Designing an antibody against a DUF3630 family protein

A tyrosine on an exposed strand, surrounded by glutamates and lysines, marks this site on a DUF3630 family protein from Gammaproteobacteria. The binder is an antibody Fv. Every structure and binding outcome here comes from computation, and nothing has been measured.

Target sequence: MTRSVTGRLKEDPKVIVERLVRLADKHDVEFEGDSEKGYAKGKGFHVEYLVVGESCTLTVTKKPLLIPWSLVESQLEKLFND

Starting antibody: VH: EVQLVESGGGLVQPGGSLRLSCAASGFDISFYKLHWVRQAPGKGLEWVAYIRPRSGKTYYADSVKGRFTISADTSKNTAYLQMNSLRAEDTAVYYCARMDLFSSETLSNEVYWGQGTLVTVSS VL: DIQMTQSPSSLSASVGDRVTITCRASQSIDDDLAWYQQKPGKAPKLLIYSATRLQSGVPSRFSGSRSGTDFTLTISSLQPEDFATYYCQQYETGPPWTFGQGTKVEIK

Backbone model:
Amino acid sequence: MTRSVTGRLKEDPKVIVERLVRLADKHDVEFEGDSEKGYAKGKGFHVEYLVVGESCTLTVTKKPLLIPWSLVESQLEKLFND
Amino acid sequence: EVQLVESGGGLVQPGGSLRLSCAASGFDISFYKLHWVRQAPGKGLEWVAYIRPRSGKTYYADSVKGRFTISADTSKNTAYLQMNSLRAEDTAVYYCARMDLFSSETLSNEVYWGQGTLVTVSS
Amino acid sequence: DIQMTQSPSSLSASVGDRVTITCRASQSIDDDLAWYQQKPGKAPKLLIYSATRLQSGVPSRFSGSRSGTDFTLTISSLQPEDFATYYCQQYETGPPWTFGQGTKVEIK
């Protein structure tokens, strides 16, 4: 089961990726990718992203069992409505 | 077109050292993990190490920890495997690989292997 | 470290046979398992990822399945080009990533 949200990026994808790489290394989260696509794994989550132009699609492909999908979906939607 | 080309293999005596190179083209290595995987003659595949070139984060298999060092030079788009204190059991074809496996059907996997370079550790 | 126990180490089969190869993980790896095919002198080729998903361009006679920590590669009707060695690989979060020992599929 997967859930996706698509929204517009508010910053340059290259800047976002550089920040995410540093955060992932600091928190021992596996992150791989560039300004176009990639993934993050950690804390029971597997999240993938795809950037086309200014649009970004986030897809959660794994979540911890005890976290409901409704919470995951709401958090993903908040990333783009901020 | 994505390519990975290994070089630097050869014959070396036990206890010796050798440095392998993995020259990448068609993509920027600073954004991807690069792996070394080896295969002894007639044997199976054994993962050896990977590096994330941008951060410099590295991981090693227990069988090579302390003897092998993986590194990268992003300005040359090249990864390296420095092999020290070589043993006969290190004899293998060494592959450089990029293995980006995605779960989403909308993203294609990016799995690329080089042709391999042979390292022979023998008296 | 997560160990992948692959069986059988070799098998003999005829064209048209159904072939089954198994891997067992020493602990949970979720669905983070890939299957590769390797022919002599060549680098491995990805067949299956996420335990059950067929890589683009791979014939539909190949399929993967999972039951807990047991994973299976099935070739429904073996073809002449399928005589090769097959490896499973776990890639669950964090190193080390590990391969099974391999299964050589030979012509009977």
């Amino acid at each position: 089961m997967t859930r996706s949200v698509t929204g517009r990026l508010k910053e340059d994808p290259k800047v976002i990726v550089e920040r995410l790489v540093r955060l992932a290394d600091k928190h021992d989260v596996e992150f791989e990718g560039d300004s176009e696509k990639g993934y993050a794994k950690g804390k029971g989550f597997h999240v993938e992203y795809l950037v086309v132009g200014e649009s970004c699609t986030l897809t959660v492909t794994k979540k911890p069992l005890l976290i409901p999908w409704s919470l995951v979906e709401s958090q993903l939607e908040k990333l783009f409505n901020d | 077109e994505v390519q990975l080309v290994e070089s630097g293999g050869g014959l070396v005596q036990p206890g010796g050292s050798l440095r392998l190179s993995c020259a990448a083209s068609g993509f920027d290595i600073s954004f991807y993990k690069l792996h070394w995987v080896r295969q002894a003659p007639g044997k199976g595949l054994e993962w050896v190490a990977y590096i994330r070139p941008r951060s410099g984060k590295t991981y090693y298999a227990d069988s090579v920890k302390g003897r092998f060092t993986i590194s990268a030079d992003t300005s040359k788009n090249t990864a390296y495997l420095q092999m020290n204190s070589l043993r006969a059991e290190d004899t293998a074809v060494y592959y450089c690989a990029r293995m980006d496996l995605f779960s989403s059907e909308t993203l294609s996997n990016e799995v690329y292997w080089g042709q391999g370079t042979l390292v022979t550790v023998s008296s | 470290d997560i160990q992948m126990t692959q069986s059988p180490s070799s098998l003999s089969a005829s064209v048209g046979d159904r072939v089954t190869i198994t891997c067992r993980a020493s602990q949970s790896i979720d669905d983070d398992l890939a299957w590769y095919q390797q022919k002599p002198g060549k680098a491995p080729k990805l067949l299956i990822y996420s335990a059950t998903r067929l890589q683009s361009g791979v014939p539909s006679r190949f399929s993967g399945s999972r039951s807990g920590t047991d994973f299976t590669l099935t070739i429904s009707s073996l073809q002449p080009e399928d005589f090769a060695t097959y490896y499973c690989q776990q890639y669950e979060t964090g190193p080390p990533w590990t391969f099974g020992q391999g299964t050589k599929v030979e012509i009977k």

Numbering runs sequentially along each chain, without an antibody numbering scheme. Antibody residues are marked heavy or light, and unmarked residues belong to the target. Each variant is built on, and compared with, the best design so far.

1. Problem: What does heavy Ser103Ile + light Tyr91Asp do to the starting design? Solution: It is predicted to boost binding and is carried forward. Heavy Ile103, in CDR-H3, keeps serine's backbone hydrogen bond to Glu48 and offers Thr61 a larger nonpolar surface. Light Tyr91 only grazes Lys41, and the aspartate has no steady contact. Better packing may help, but neither replacement is tested alone.

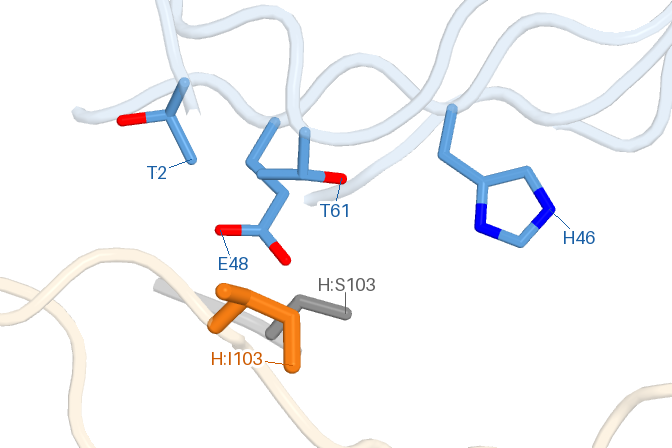
Heavy Ser103Ile near the target's His46, Glu48 and Thr61, with the old side chain gray, the new one orange and target residues blue. Only one of the repeated predictions is pictured each time, with dashes for its possible hydrogen bonds; only those that persist from model to model count as bonds in the text.

2. Problem: How does light Glu92Tyr fare in CDR-L3? Solution: It is predicted to boost binding and is kept. The glutamate's salt bridge to Lys41 goes, and the tyrosine merely brushes Glu30. The benefit may be indirect: light Asp32 now pairs with Lys41, heavy Tyr32 packs against Glu32, and heavy Ile103 reaches His46.

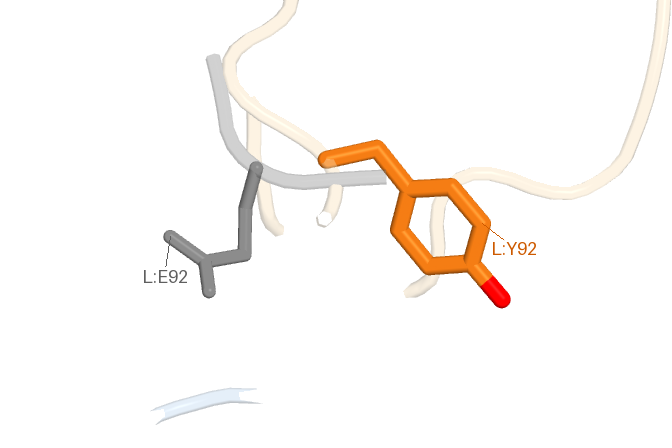
Light Glu92Tyr, with the old binder laid onto the new pose and no target residue close enough to draw.

3. Problem: What follows from heavy Ser104Val + heavy Glu110Ser? Solution: The pair is predicted to diminish binding sharply. Valine keeps the backbone bond to Glu48 and packs against Glu48 and Thr59, but lacks serine's hydrogen-bonding hydroxyl. Heavy Ser110 cannot sustain the salt bridge to Lys37. Either polar loss could be responsible.

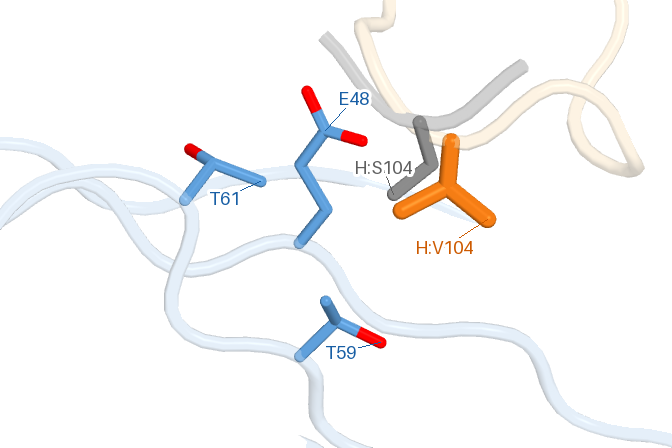
Heavy Ser104Val beside the target's Glu48, Thr59 and Thr61.

4. Problem: What is the effect of light Thr93Glu? Solution: It is predicted to leave binding about the same and is not kept. Threonine makes only glancing contacts, whereas glutamate packs against Gly42 and hydrogen bonds to the backbone of Lys43 and Gly44. Lost salt bridges, from heavy Lys33 to Glu30 and light Asp32 to Lys41, may offset these gains.

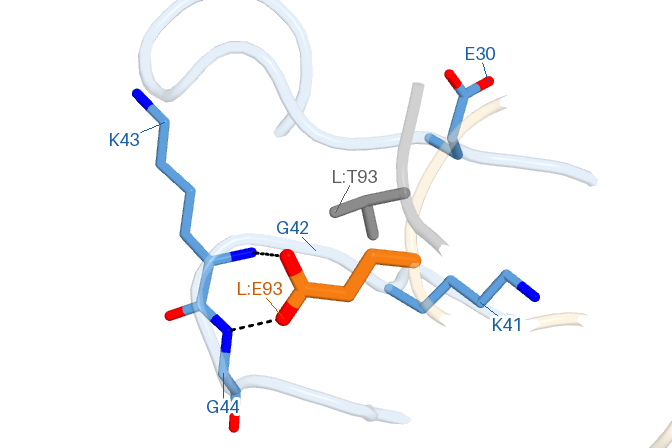
Light Thr93Glu beside the target's Lys41, Gly42, Lys43 and Gly44.

5. Problem: What happens with heavy Asp100Tyr in CDR-H3? Solution: This variant is predicted to diminish binding greatly. The aspartate sits close to the like-charged Glu32, but also hydrogen bonds to and packs against Tyr39. With tyrosine, no reliable pose emerges, so the ring may not fit among its present neighbors.

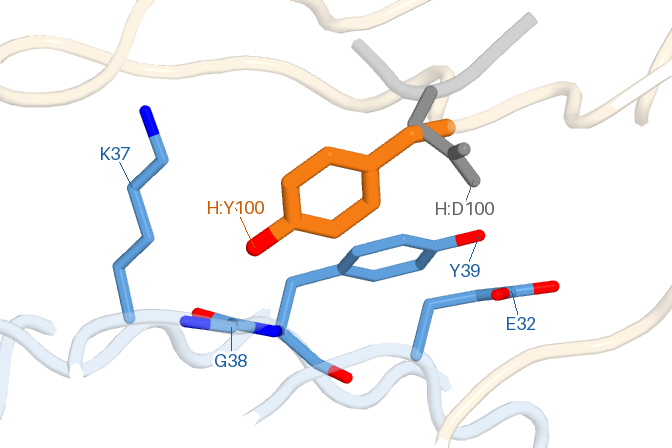
Heavy Asp100Tyr near the target's Glu32, Lys37 and Tyr39.

6. Problem: Where does heavy Tyr32Arg + heavy Arg52Ser lead? Solution: It is predicted to diminish binding. In CDR-H1, arginine forms a salt bridge with Asp34 but retains only Gly33 of the three residues that tyrosine packs against. In CDR-H2, serine reduces a salt bridge with Glu32 to a hydrogen bond. The new charge pair apparently does not cover the losses.

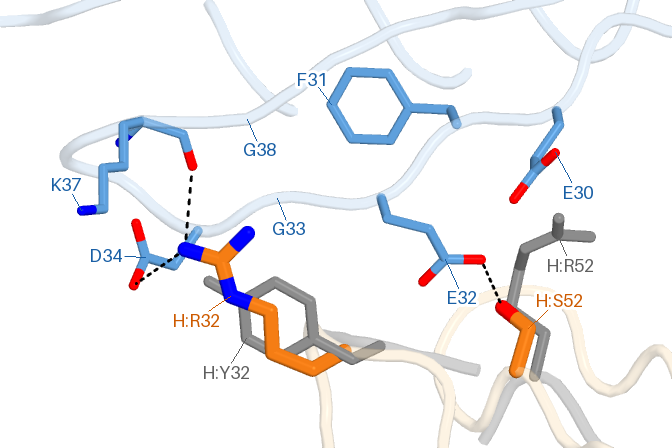
Heavy Tyr32Arg + heavy Arg52Ser near the target's Glu32, Gly33 and Asp34.

7. Problem: How does heavy Lys57Asn + light Asp91Tyr compare? Solution: It is predicted to diminish binding severely, and the complex cannot be placed with confidence. Heavy Lys57 only skims Asp25 at this stage, while light Asp91 has a backbone hydrogen bond with Lys41. Both replacements remove a charge that complements nearby target residues, a possible cause.

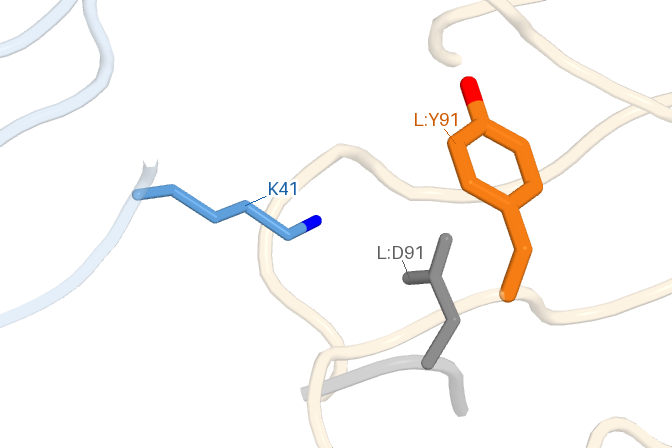
Light Asp91Tyr beside the target's Lys41.

8. Problem: What comes of heavy Phe102Arg + light Thr93Trp? Solution: Together they are predicted to diminish binding greatly, leaving no dependable pose. Heavy Phe102 lies across Lys37, Gly38, Tyr39 and Glu48, a patch that probably suits a flat ring better than a flexible cation. Tryptophan may also crowd the area near Lys41 that threonine hardly reaches.

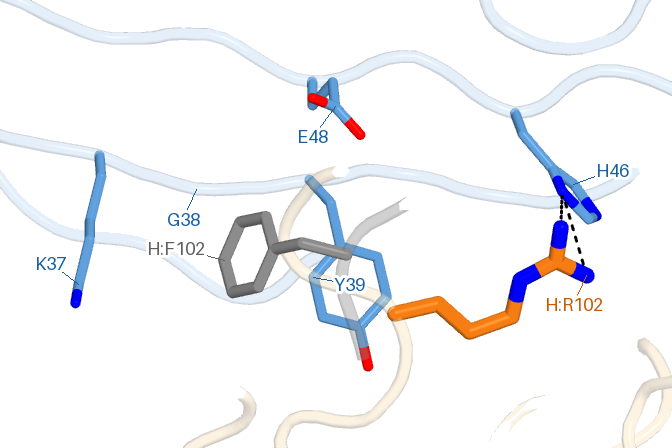
Heavy Phe102Arg near the target's Lys37, Gly38, Tyr39 and Glu48.

9. Problem: What does heavy Arg52His + heavy Asp100Tyr do? Solution: The combination is predicted to boost binding and becomes the best design so far. Histidine gives up the salt bridge to Glu32. Heavy Tyr100 removes the repulsion with Glu32, packs against it and Lys37, and hydrogen bonds to the Lys37 backbone. Since the same tyrosine fares badly alone in variant 5, shortening heavy residue 52 may make room for it near Glu32.

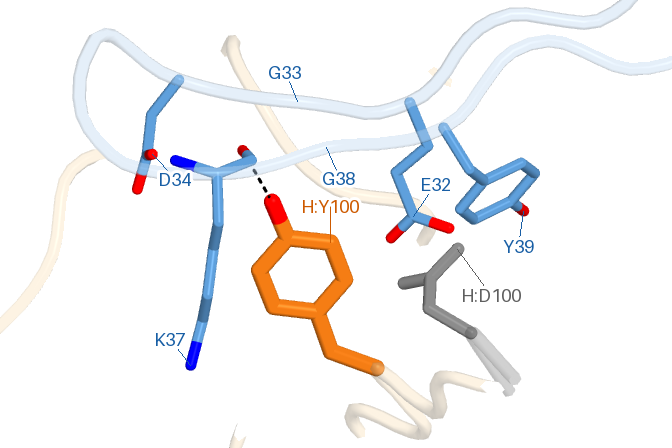
Heavy Asp100Tyr near the target's Glu32, Gly33, Lys37 and Tyr39.

10. Problem: What results from heavy Phe31Asp + light Thr93Glu? Solution: This pair is predicted to boost binding and is carried forward. Heavy Asp31 packs against Gly33 and Asp34, where phenylalanine reaches only Asp34. Light Glu93 again engages the backbone of Lys43 and Gly44, and heavy Tyr50 gains a hydrogen bond to Glu30. The glutamate is neutral in variant 4, so the gain may come from the aspartate or the changed surroundings.

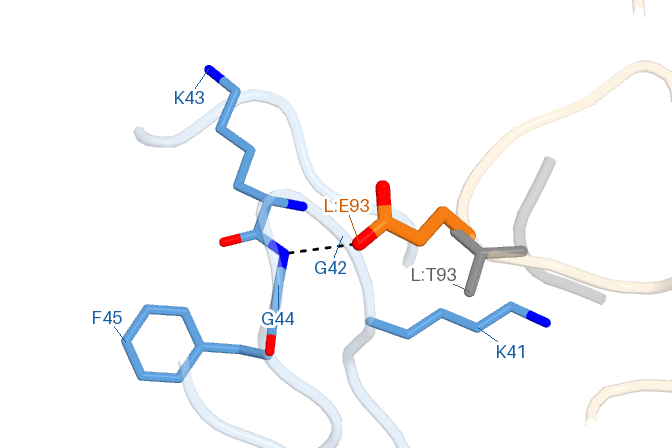
Light Thr93Glu beside the target's Gly42, Lys43 and Gly44.

11. Problem: How does the design respond to heavy Ser55Gly + light Pro95Gly? Solution: The variant is predicted to diminish binding markedly. Serine's faint contact with Val21 and proline's packing against Glu30 both vanish, as do the contacts of heavy Tyr50 with Glu30. The glycines may loosen the loops that frame this glutamate.

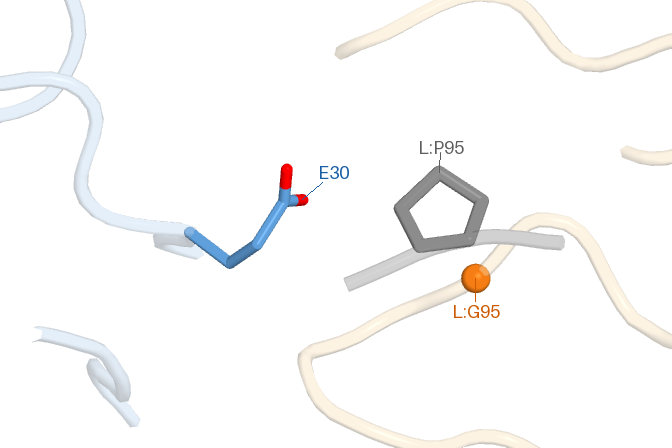
Light Pro95Gly beside the target's Glu30.

12. Problem: What about heavy Asp31Asn + heavy Glu110Lys? Solution: These replacements are predicted to diminish binding greatly. Asparagine still packs against Asp34 and adds a backbone bond with Gly33. Heavy Lys110 loses the salt bridge to Lys37, and heavy Tyr100 loses its bond to that residue's backbone. Reversing the charge near Lys37 is the likelier cause, though it is not isolated.

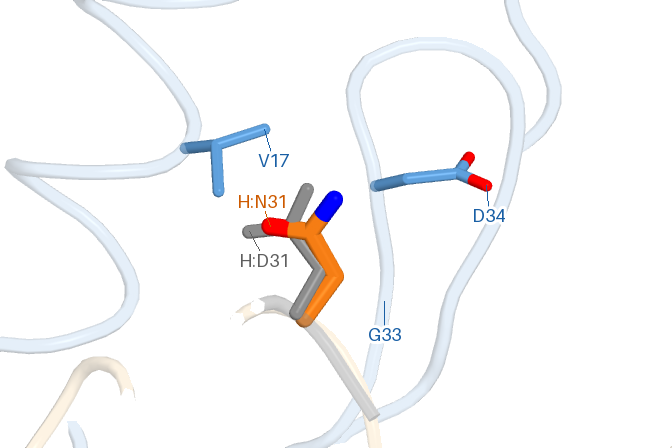
Heavy Asp31Asn near the target's Val17, Gly33 and Asp34.

13. Problem: What does heavy Tyr50Phe + light Pro95Thr bring? Solution: It is predicted to diminish binding steeply. Both original residues pack against Glu30, and the tyrosine also hydrogen bonds to it. Phenylalanine lacks the hydroxyl, and neither new residue holds a steady contact, which suggests that enclosing Glu30 matters.

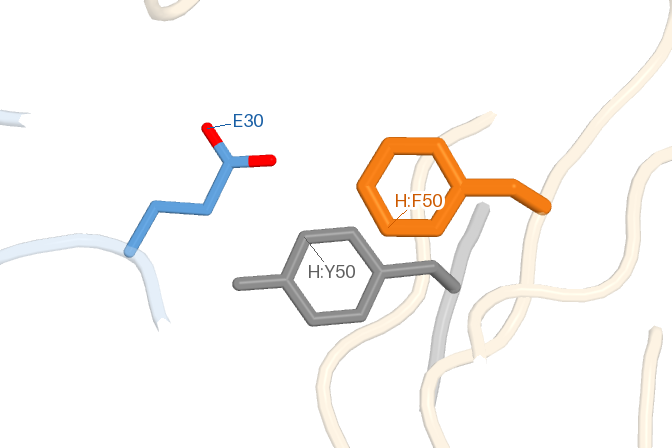
Heavy Tyr50Phe beside the target's Glu30.

14. Problem: How does heavy Lys33Gln + heavy Phe102Ile turn out? Solution: It is predicted to diminish binding severely, with no trustworthy pose. Heavy Lys33 links Glu30, Glu32 and Tyr39, and glutamine cannot reproduce its salt bridge to Glu30. Branched isoleucine may also cover the Gly38 patch less well than a ring.

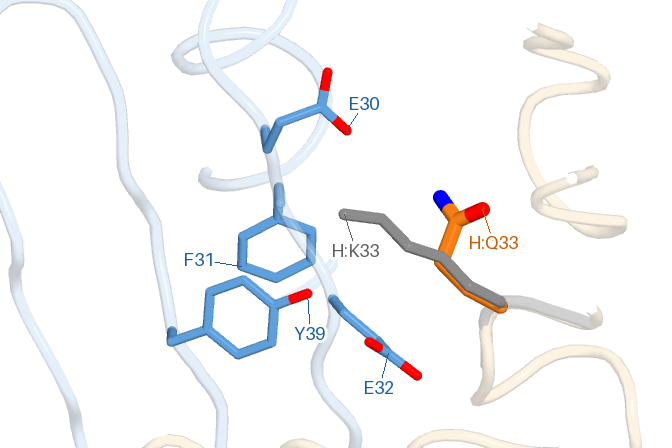
Heavy Lys33Gln near the target's Glu30, Glu32 and Tyr39, with the variant laid onto the earlier design's pose.

15. Problem: What is the outcome of heavy Arg54Pro + heavy Ser104Tyr? Solution: The pair is predicted to diminish binding greatly, and the pose becomes uncertain. Arginine packs against the helix at Glu18 and Val21 and forms a salt bridge with Glu18, which proline cannot do. Tyrosine is probably too long to copy serine's close hydrogen bonding to Glu48.

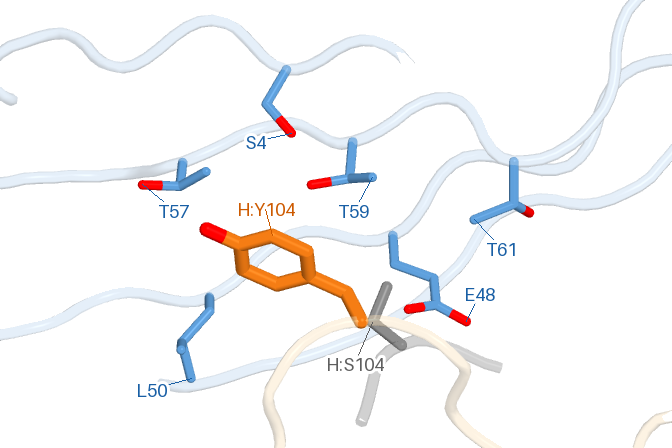
Heavy Ser104Tyr near the target's Glu48, Leu50 and Thr59.

16. Problem: What happens under heavy Lys33Gln + heavy Tyr50Phe? Solution: This variant is predicted to diminish binding sharply. Glutamine keeps the Glu32 contacts, but offers Glu30 only a neutral hydrogen bond and loses Tyr39. Phenylalanine scarcely reaches Glu30. Both changes weaken the hold on the same carboxylate, which plausibly explains the drop.

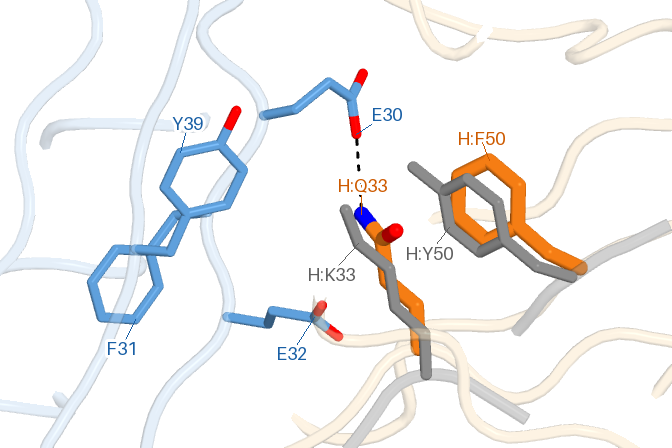
Heavy Lys33Gln + heavy Tyr50Phe near the target's Glu30, Glu32 and Tyr39.

17. Problem: How does heavy Asp31Glu + heavy Ile103Val perform? Solution: It is predicted to leave binding essentially unchanged and is not kept. Glutamate gives up aspartate's packing and brings its charge near Asp34, with no evident net cost. Valine preserves the packing against His46 and Thr61 and the backbone bond to Glu48, so a smaller branched side chain seems adequate.

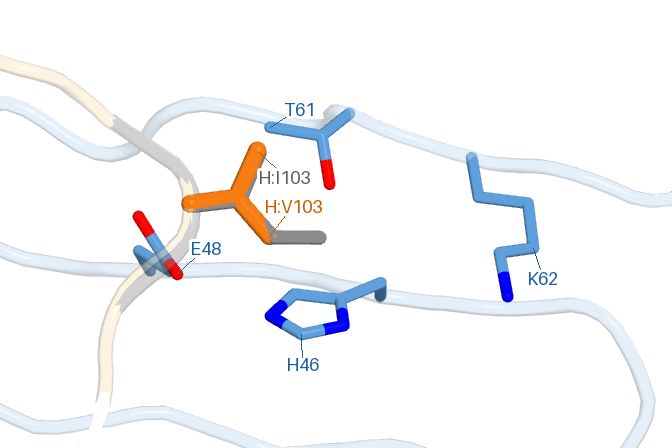
Heavy Ile103Val beside the target's His46, Glu48 and Thr61.

18. Problem: What does heavy Tyr50Lys + heavy Phe102Leu yield? Solution: It is predicted to diminish binding greatly, and no convincing pose is found. Lysine could in principle pair with Glu30, but it replaces a ring and hydroxyl already fitted there. Leucine lacks the flat face that phenylalanine lays over Gly38 and Tyr39. Either loss may be decisive.

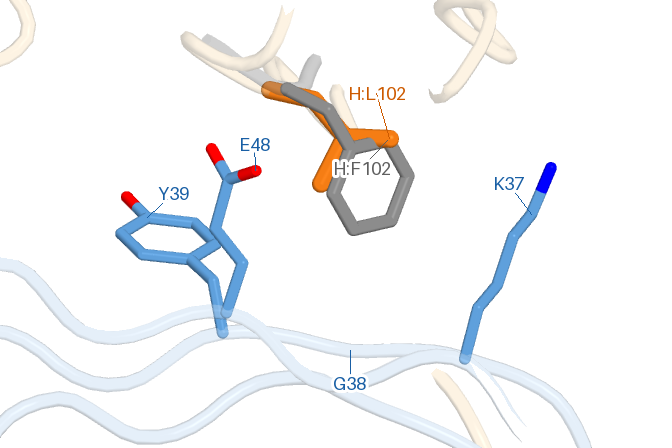
Heavy Phe102Leu near the target's Lys37, Gly38, Tyr39 and Glu48.

The best design overall is variant 10, with a confidently modelled interface and far better predicted binding than the start. It carries heavy Phe31Asp + Arg52His + Asp100Tyr + Ser103Ile and light Tyr91Asp + Glu92Tyr + Thr93Glu.

Final antibody: VH: EVQLVESGGGLVQPGGSLRLSCAASGFDISDYKLHWVRQAPGKGLEWVAYIHPRSGKTYYADSVKGRFTISADTSKNTAYLQMNSLRAEDTAVYYCARMYLFISETLSNEVYWGQGTLVTVSS VL: DIQMTQSPSSLSASVGDRVTITCRASQSIDDDLAWYQQKPGKAPKLLIYSATRLQSGVPSRFSGSRSGTDFTLTISSLQPEDFATYYCQQDYEGPPWTFGQGTKVEIK

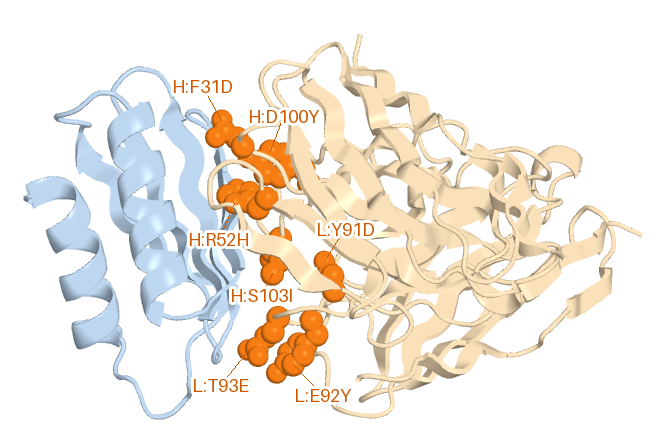
The final complex, with the target pale blue, the binder pale orange and the side chains that differ from the start as orange spheres.

The predictions favor a binder that covers the target's strands with rings and matches the surrounding charges, although paired replacements leave many individual roles inferred. At the center, they favor heavy Phe102 over Gly38 and Tyr39, and heavy Tyr100 against Glu32 and Lys37 when accompanied by heavy His52. Glu30 is best served by a positive charge, a hydroxyl and close packing, from heavy Lys33, heavy Tyr50 and light Pro95. Near Glu48, heavy 103 suits isoleucine or valine, and heavy 104 a small hydrogen-bond donor.

Around the edge, the favored design sets heavy Arg54 against Glu18, heavy Glu110 against Lys37, light Asp91 against Lys41 and light Glu93 against the Lys43 and Gly44 backbone. The predictions argue against removing the ring at heavy 102, stripping Glu30 of its partners, losing the acid beside Lys37, or placing tyrosine at heavy 100 while heavy Arg52 remains.